The target was a hemerythrin-like metal-binding protein from Pseudodesulfovibrio. Its binding site lay across two helical stretches and nearby loops, including the start of the chain.

Target sequence: MTEQLLWTETSSVGVESIDEQHKQIVEIANRLFREIVRDTGVESIFEILDEMARYAEQHFAYEENLLKEHGFPSDKLKQHLAEHQALTAQVHDFIQKARLDNDLIDLEVYDFLRDWMNDHLSRTDKEYALFLSSRGVR

Starting minibinder, 68 residues: MEEVIRFLRSVPGLDQQDFVVIVELMEKYIKGELKKGSLPFRLLVHLIEKYGIENHEFFVEVIREARQ

Here is the predicted structure of the unmutated complex.
């Protein structure tokens, strides 16, 4: 049985560079889930969480700049920036808590990443994907 | 394990990531490879309870073991 999250065509937003970055985020999450299932230790989980935080920050910056470059409405762009800042803050806050109490790592990190992944990949994509598509961005 | 997979596919609203993890952890559990109290054992229990399937025949033993 395959134990990994699967990228599907329904996950695509129609912009190749963004889709590639989303696939990388899925891969990082899958590595984390594998480390939890394999019970390899908290240090490996912390390393993967740090990698996720760094990559998410780079990914959000890329999305924001792409939307700015193509004239995404400023009110909606500010909303996206706030959502990205809140998610980034949640990731860092969770890592800080987990380093103080290793018992919080096991269950809360799993639910947090699953929910964060689902919310970001499924919710944020539709409106700006339509906008970018209308501008001919692929 | 086919029976477990078929049942899980019938559970309304089962997240795809949670489905994959439950299947893998149940495979380990059945093979005796899942240590009681370990991180993956606790994750299996957590997911079973999240979806309200703890009383189903496939999972009742896992839950009984967890509560010992």
């Amino acid at each position: 049985m395959t134990e990994q999250l699967l990228w599907t065509e329904t996950s695509s937003v129609g912009v190749e560079s963004i889709d590639e970055q989303h696939k990388q985020i899925v891969e990082i999450a899958n590595r984390l889930f594998r480390e939890i299932v394999r019970d390899t230790g908290v240090e490996s989980i912390f390393e993967i969480l740090d990698e996720m935080a760094r990559y998410a920050e780079q990914h959000f910056a890329y999305e924001e700049n792409l939307l700015k470059e193509h004239g995404f409405p400023s009110d909606k762009l500010k909303q996206h920036l706030a959502e990205h800042q809140a998610l980034t803050a949640q990731v860092h806050d969770f890592i800080q808590k987990a380093r103080l109490d290793n018992d919080l790592i096991d269950l809360e990190v799993y639910d947090f990443l699953r929910d964060w992944m689902n919310d970001h990949l499924s919710r944020t994509d539709k409106e700006y994907a339509l906008f970018l598509s209308s501008r001919g961005v692929r | 394990m086919e029976e477990v997979i078929r049942f899980l596919r019938s559970v309304p609203g089962l997240d795809q990531q949670d489905f994959v993890v439950i299947v893998e952890l149940m495979e380990k559990y059945i093979k005796g490879e899942l240590k009681k109290g370990s991180l993956p054992f606790r994750l299996l229990v957590h997911l079973i309870e999240k979806y309200g399937i703890e009383n189903h025949e496939f999972f009742v033993e896992v839950i009984r073991e967890a509560r010992q």

On the target, Phe33, Ile36, Val37, Leu107 and Tyr110 offered a largely nonpolar surface, accompanied by the polar side chains of Asp111, Arg114 and Asn118. The binder faced this site mainly with its second and third helices. Each candidate was made from the best design so far and compared with it. All structures were computer models, and all effects on binding were predicted from them rather than measured.

When the swap of Pro40 to Arg was introduced into the binder, predicted binding weakened. Pro40, in the third helix, had rested against the target's Val37 and Asp39, whereas the arginine variant could not be placed reliably. A positive charge near an aspartate might look attractive, but the compact proline ring probably suited this spot better than a long, flexible chain.

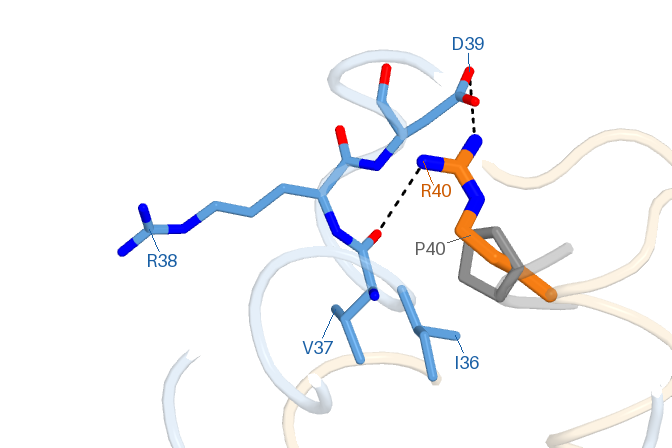
Pro40 to Arg near target Val37 and Asp39, with the old side chain in gray, the new one in orange and target residues in blue. Here and below, any dashes link polar atoms that lie close in one sampled model; only those that persist from model to model count as bonds in the text.

The candidate with Glu24 to Gln, set against the best design so far, was about equivalent in predicted binding. Glu24, in the second helix, had touched the target's Val37 and Glu3, bringing two negative charges together. Glutamine removed that pairing and formed a hydrogen bond to the backbone of Glu3, but lost the packing. These effects may have offset each other, and the swap was not kept.

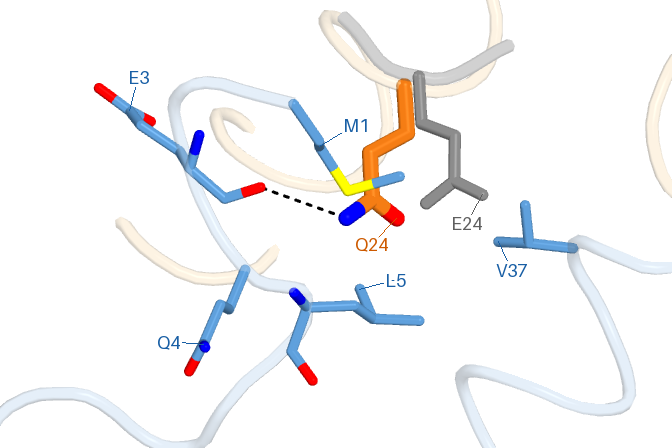
Glu24 to Gln, with target Glu3, Leu5 and Val37.

What swapping Leu43 to Tyr did was reduce predicted binding sharply. From the third helix, Leu43 had nestled against the target's Leu107 and Tyr110. No dependable arrangement emerged for tyrosine, whose larger ring and polar hydroxyl were probably hard to accommodate on that nonpolar patch.

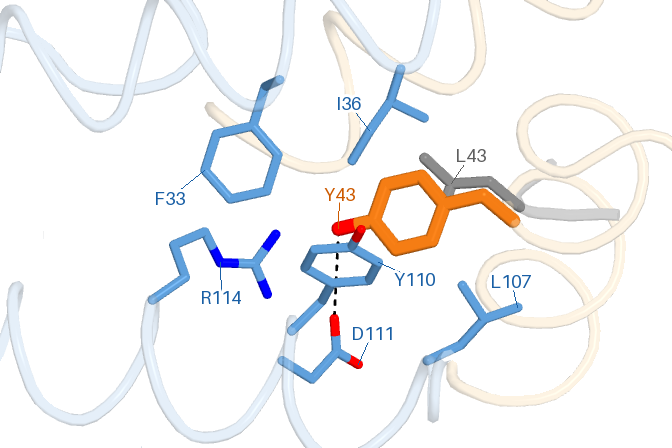
Leu43 to Tyr, with target Ile36, Leu107 and Tyr110.

Where Asp18 to Tyr and Val20 to Tyr were made together, the binder's computed affinity fell steeply. Both lay in the second helix. Asp18 had formed a salt bridge with the target's Arg114 and a hydrogen bond to its Tyr110, while Val20 had only grazed target Thr2 and Glu3. Losing the aspartate was a plausible cause, but the new geometry was uncertain and this candidate could not separate the swaps.

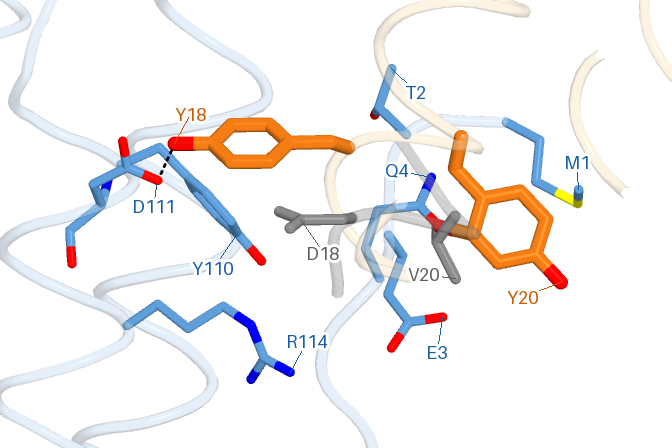
Asp18 to Tyr and Val20 to Tyr, with target Thr2, Glu3, Tyr110 and Arg114.

When Leu47 to Phe was introduced, modelled binding weakened. Leu47, a helical turn beyond Leu43, had also leaned on the target's Tyr110. Aromatic rings can pack well together, but the model found no trustworthy placement for this variant, suggesting that leucine's branched shape fitted better than a flat, rigid ring.

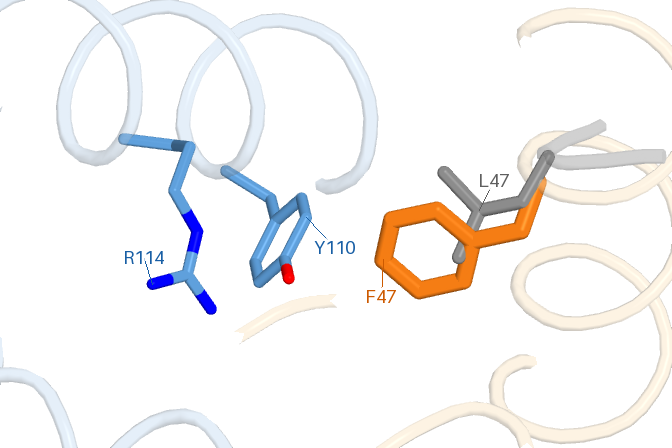
Leu47 to Phe, with target Tyr110 and Arg114.

Against the best design so far, the candidate combining Gln17 to Tyr with Asp18 to Leu was predicted to be weaker. Gln17, in the second helix, had lain against the target's Leu5 and Arg114. The new contacts could not be established, although leucine could supply neither the charge nor the side-chain hydrogen bond of Asp18. The tyrosine's share in the result was unclear.

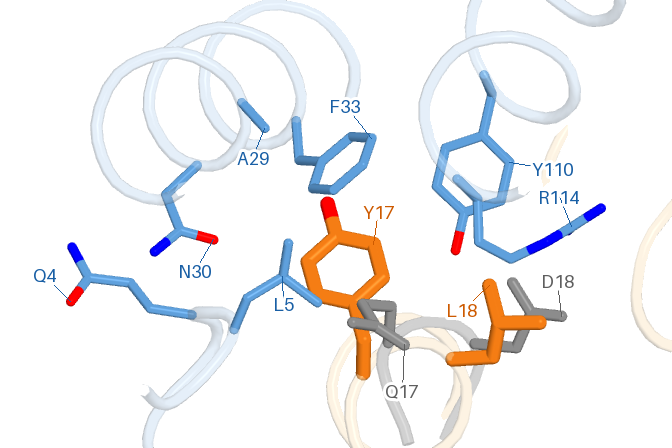
Gln17 to Tyr and Asp18 to Leu, laid onto the earlier design's pose, with target Leu5, Phe33, Tyr110 and Arg114.

The joint effect of Asp18 to Trp and Leu43 to Tyr was to reduce expected binding greatly. Both original residues had contacted the target's Tyr110, one from each helix, and with bulky rings in their places the complex had no reliable structure. Leu43 to Tyr had already done comparable harm alone, so the result revealed little about tryptophan itself.

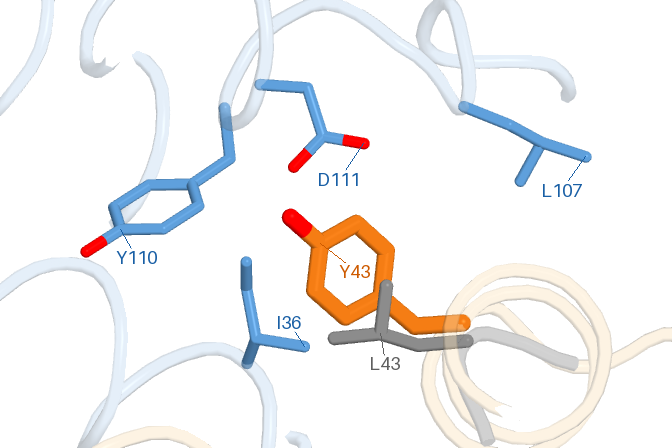
Leu43 to Tyr, with target Ile36, Leu107, Tyr110 and Asp111.

Where Asp18 to Leu was made alone, predicted affinity slipped. Leucine is branched like aspartate and only moderately larger, but lacks the carboxylate that had engaged the target's Tyr110 and Arg114. Although its position remained uncertain, the comparison suggested that those polar interactions mattered. This swap could also have accounted for the earlier decline seen alongside Gln17 to Tyr.

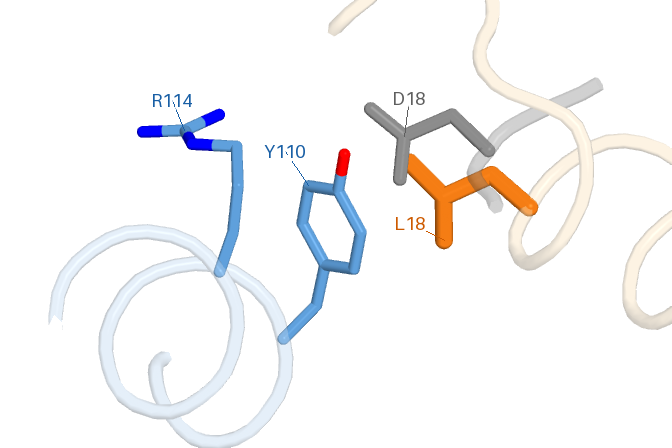
Asp18 to Leu, with target Tyr110 and Arg114.

When Asp18 to Lys was introduced, computed binding weakened severely, and no clear bound arrangement remained. The swap put a positive charge where a negative one had paired with the target's Arg114. Repulsion, added to the loss of the salt bridge, would explain why lysine fared worse than neutral leucine.

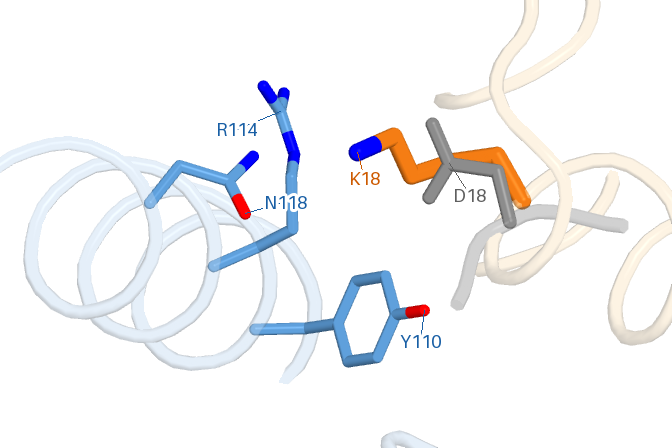
Asp18 to Lys, with target Tyr110, Arg114 and Asn118.

The candidate with Lys28 to Arg and Leu43 to Ala was predicted to be far weaker than the best design so far, which was still the starting sequence. Lys28, in the second helix, had touched the target's Val37, and arginine preserved its charge. Alanine removed most of the side chain that had met target Leu107 and Tyr110. That lost packing seemed the likelier cause, but neither swap was tested alone and the new contacts were unresolved.

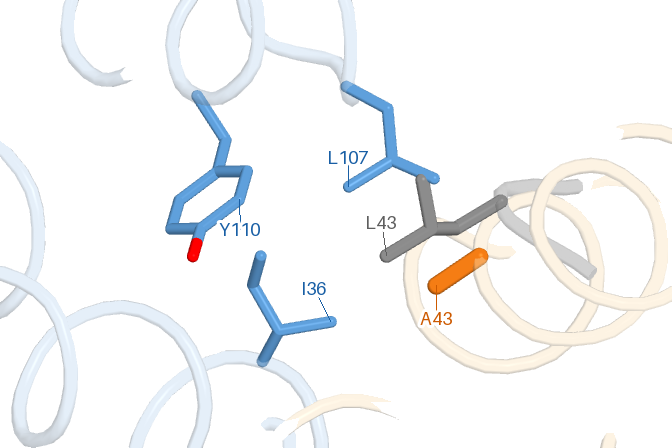
Leu43 to Ala, with target Ile36, Leu107 and Tyr110.

What His46 to Tyr did was reduce predicted binding. His46, in the third helix, had packed against the target's Leu107 and Asp111 and formed a hydrogen bond to the latter. Tyrosine made the same contacts, so they did not explain the decline. Histidine stayed.

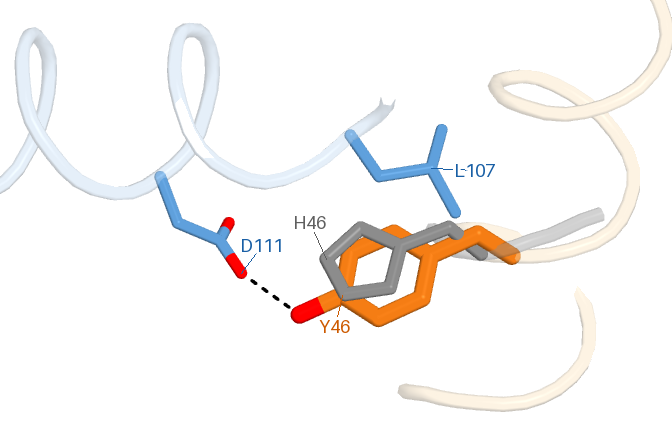
His46 to Tyr, with target Leu107 and Asp111.

Where Val21 to Met was made, the binder's modelled affinity climbed. From the second helix, the short valine had reached only the target's Tyr110. Methionine kept that contact and extended to Phe33 and Val37. Its long, flexible side chain probably filled nonpolar space between the target's helices, and this candidate became the best design so far.

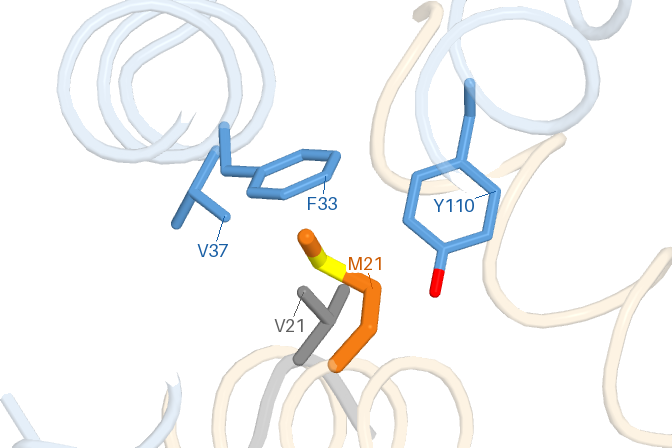
Val21 to Met, with target Phe33, Val37 and Tyr110.

When Pro40 to Arg and Arg42 to His were introduced into that design, predicted binding weakened greatly. Pro40 had lain against the target's Val37 and Asp39, and Arg42, also in the third helix, had formed a salt bridge with target Asp106. Neither replacement could be positioned with confidence. The proline swap had already been unfavorable in the starting design, and losing the salt bridge may have added to the cost.

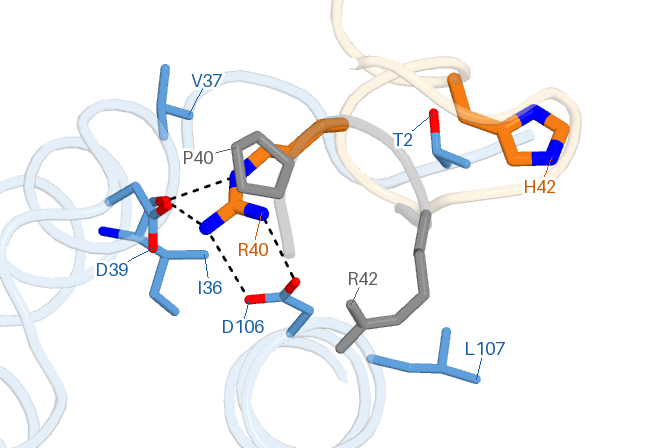
Pro40 to Arg and Arg42 to His, with target Val37, Asp39 and Asp106.

Gln17 to Ile, compared with the best design so far, gave stronger predicted binding. With Met21 present, Gln17 had contacted the target's Leu5, Phe33, Tyr110 and Arg114, with a backbone hydrogen bond to Tyr110. Isoleucine kept all of these, and the binder's Val20 settled against target Glu3. A hydrocarbon side chain presumably suited the largely nonpolar surroundings better than an amide, which is costly to remove from water. The swap was carried forward.

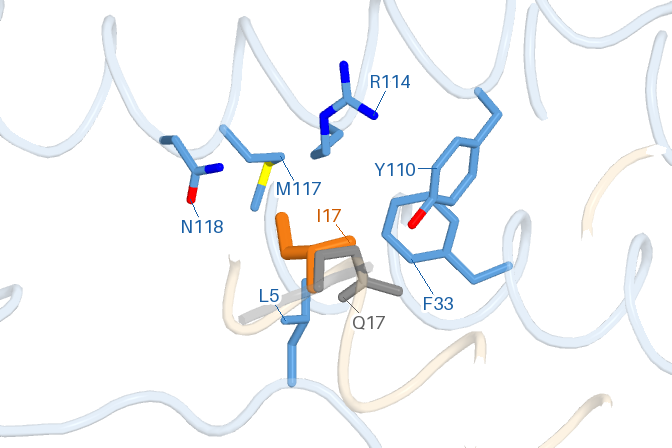
Gln17 to Ile, with target Leu5, Phe33, Tyr110 and Arg114.

What Lys50 to Leu did was leave computed binding about as it was. Lys50, in the third helix, had held its positive charge near the target's Arg114. Leucine removed that charge but scarcely reached the arginine. The repulsion may have been mild to begin with, and the swap was not adopted.

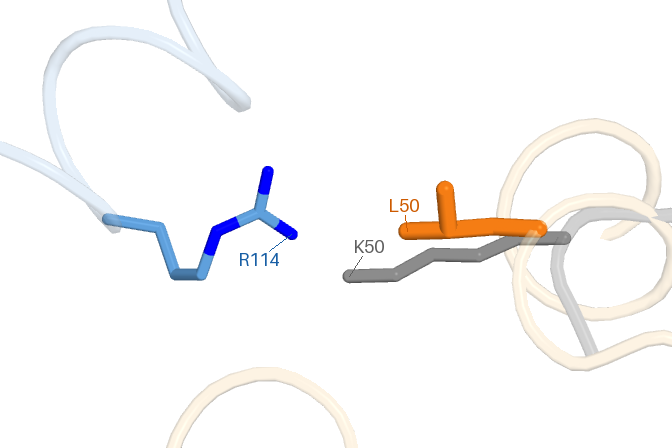
Lys50 to Leu, with target Arg114.

Where Leu25 to Ile and Leu39 to Phe were made together, predicted affinity rose. In the third helix, Leu39 had touched the target's Ile36 and Asp106, whereas phenylalanine met a wholly nonpolar set, Ile36, Ile105 and Leu107. In the second helix, Leu25 had packed against target Val37, which isoleucine only brushed.

Elsewhere, the binder's Met21 reached target Ile36, and its Lys28 gained hydrogen bonds to the backbone of target Val37 and Arg38. Its Glu24 lost a hydrogen bond that it had by then formed with the backbone of target Glu3. Better nonpolar packing and a small resettling of the interface could explain the gain, though neither swap could be credited alone. Both were kept.

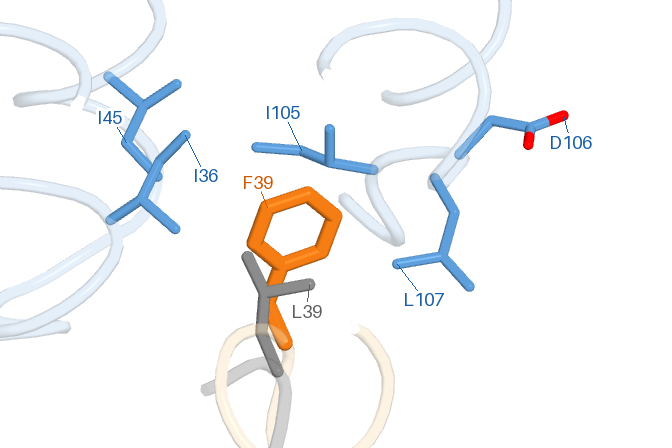
Leu39 to Phe, with target Ile36, Ile105, Asp106 and Leu107.

The best design overall carried Gln17 to Ile, Val21 to Met, Leu25 to Ile and Leu39 to Phe. It was predicted to bind far better than the start, and its interface was modelled with confidence.

Final sequence: MEEVIRFLRSVPGLDQIDFVMIVEIMEKYIKGELKKGSFPFRLLVHLIEKYGIENHEFFVEVIREARQ

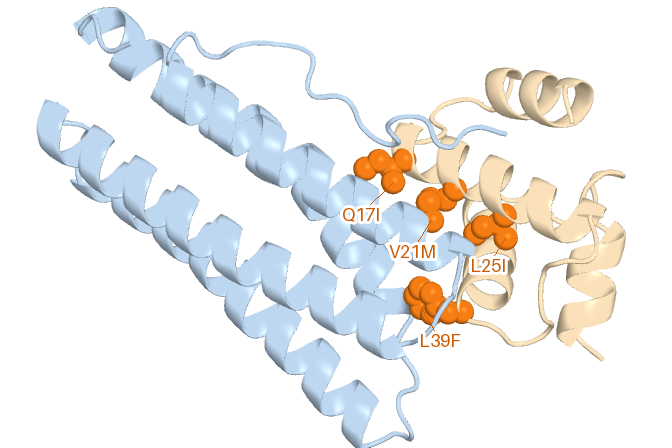
The whole final complex, with the target in pale blue, the binder in pale orange and the side chains that differ from the start as orange spheres.

For this target, the predictions favored a binder that surrounded the target's Tyr110 with well-fitted nonpolar side chains while keeping a charged anchor. That anchor was the binder's Asp18, paired with target Arg114 and hydrogen-bonded to Tyr110. Isoleucine at binder position 17 and methionine at 21 covered the surface toward target Phe33, while leucines suited positions 43 and 47. Phenylalanine at 39, tested only with isoleucine at 25, extended the packing to target Ile105. Proline at 40 and histidine at 46 were worth retaining, and the binder's Asp15, never varied, supplied a hydrogen bond to target Asn118.

The predictions disfavored removing or reversing the charge at binder position 18, placing aromatic rings at 43 or 47, and using arginine at 40 or tyrosine at 46. Shrinking Leu43 was also suspect, while relieving like charges at 24 or 50 made little difference. Overall, they favored adding nonpolar contact where the target appeared to have room, with Asp18 and the leucines beside target Tyr110 left in place.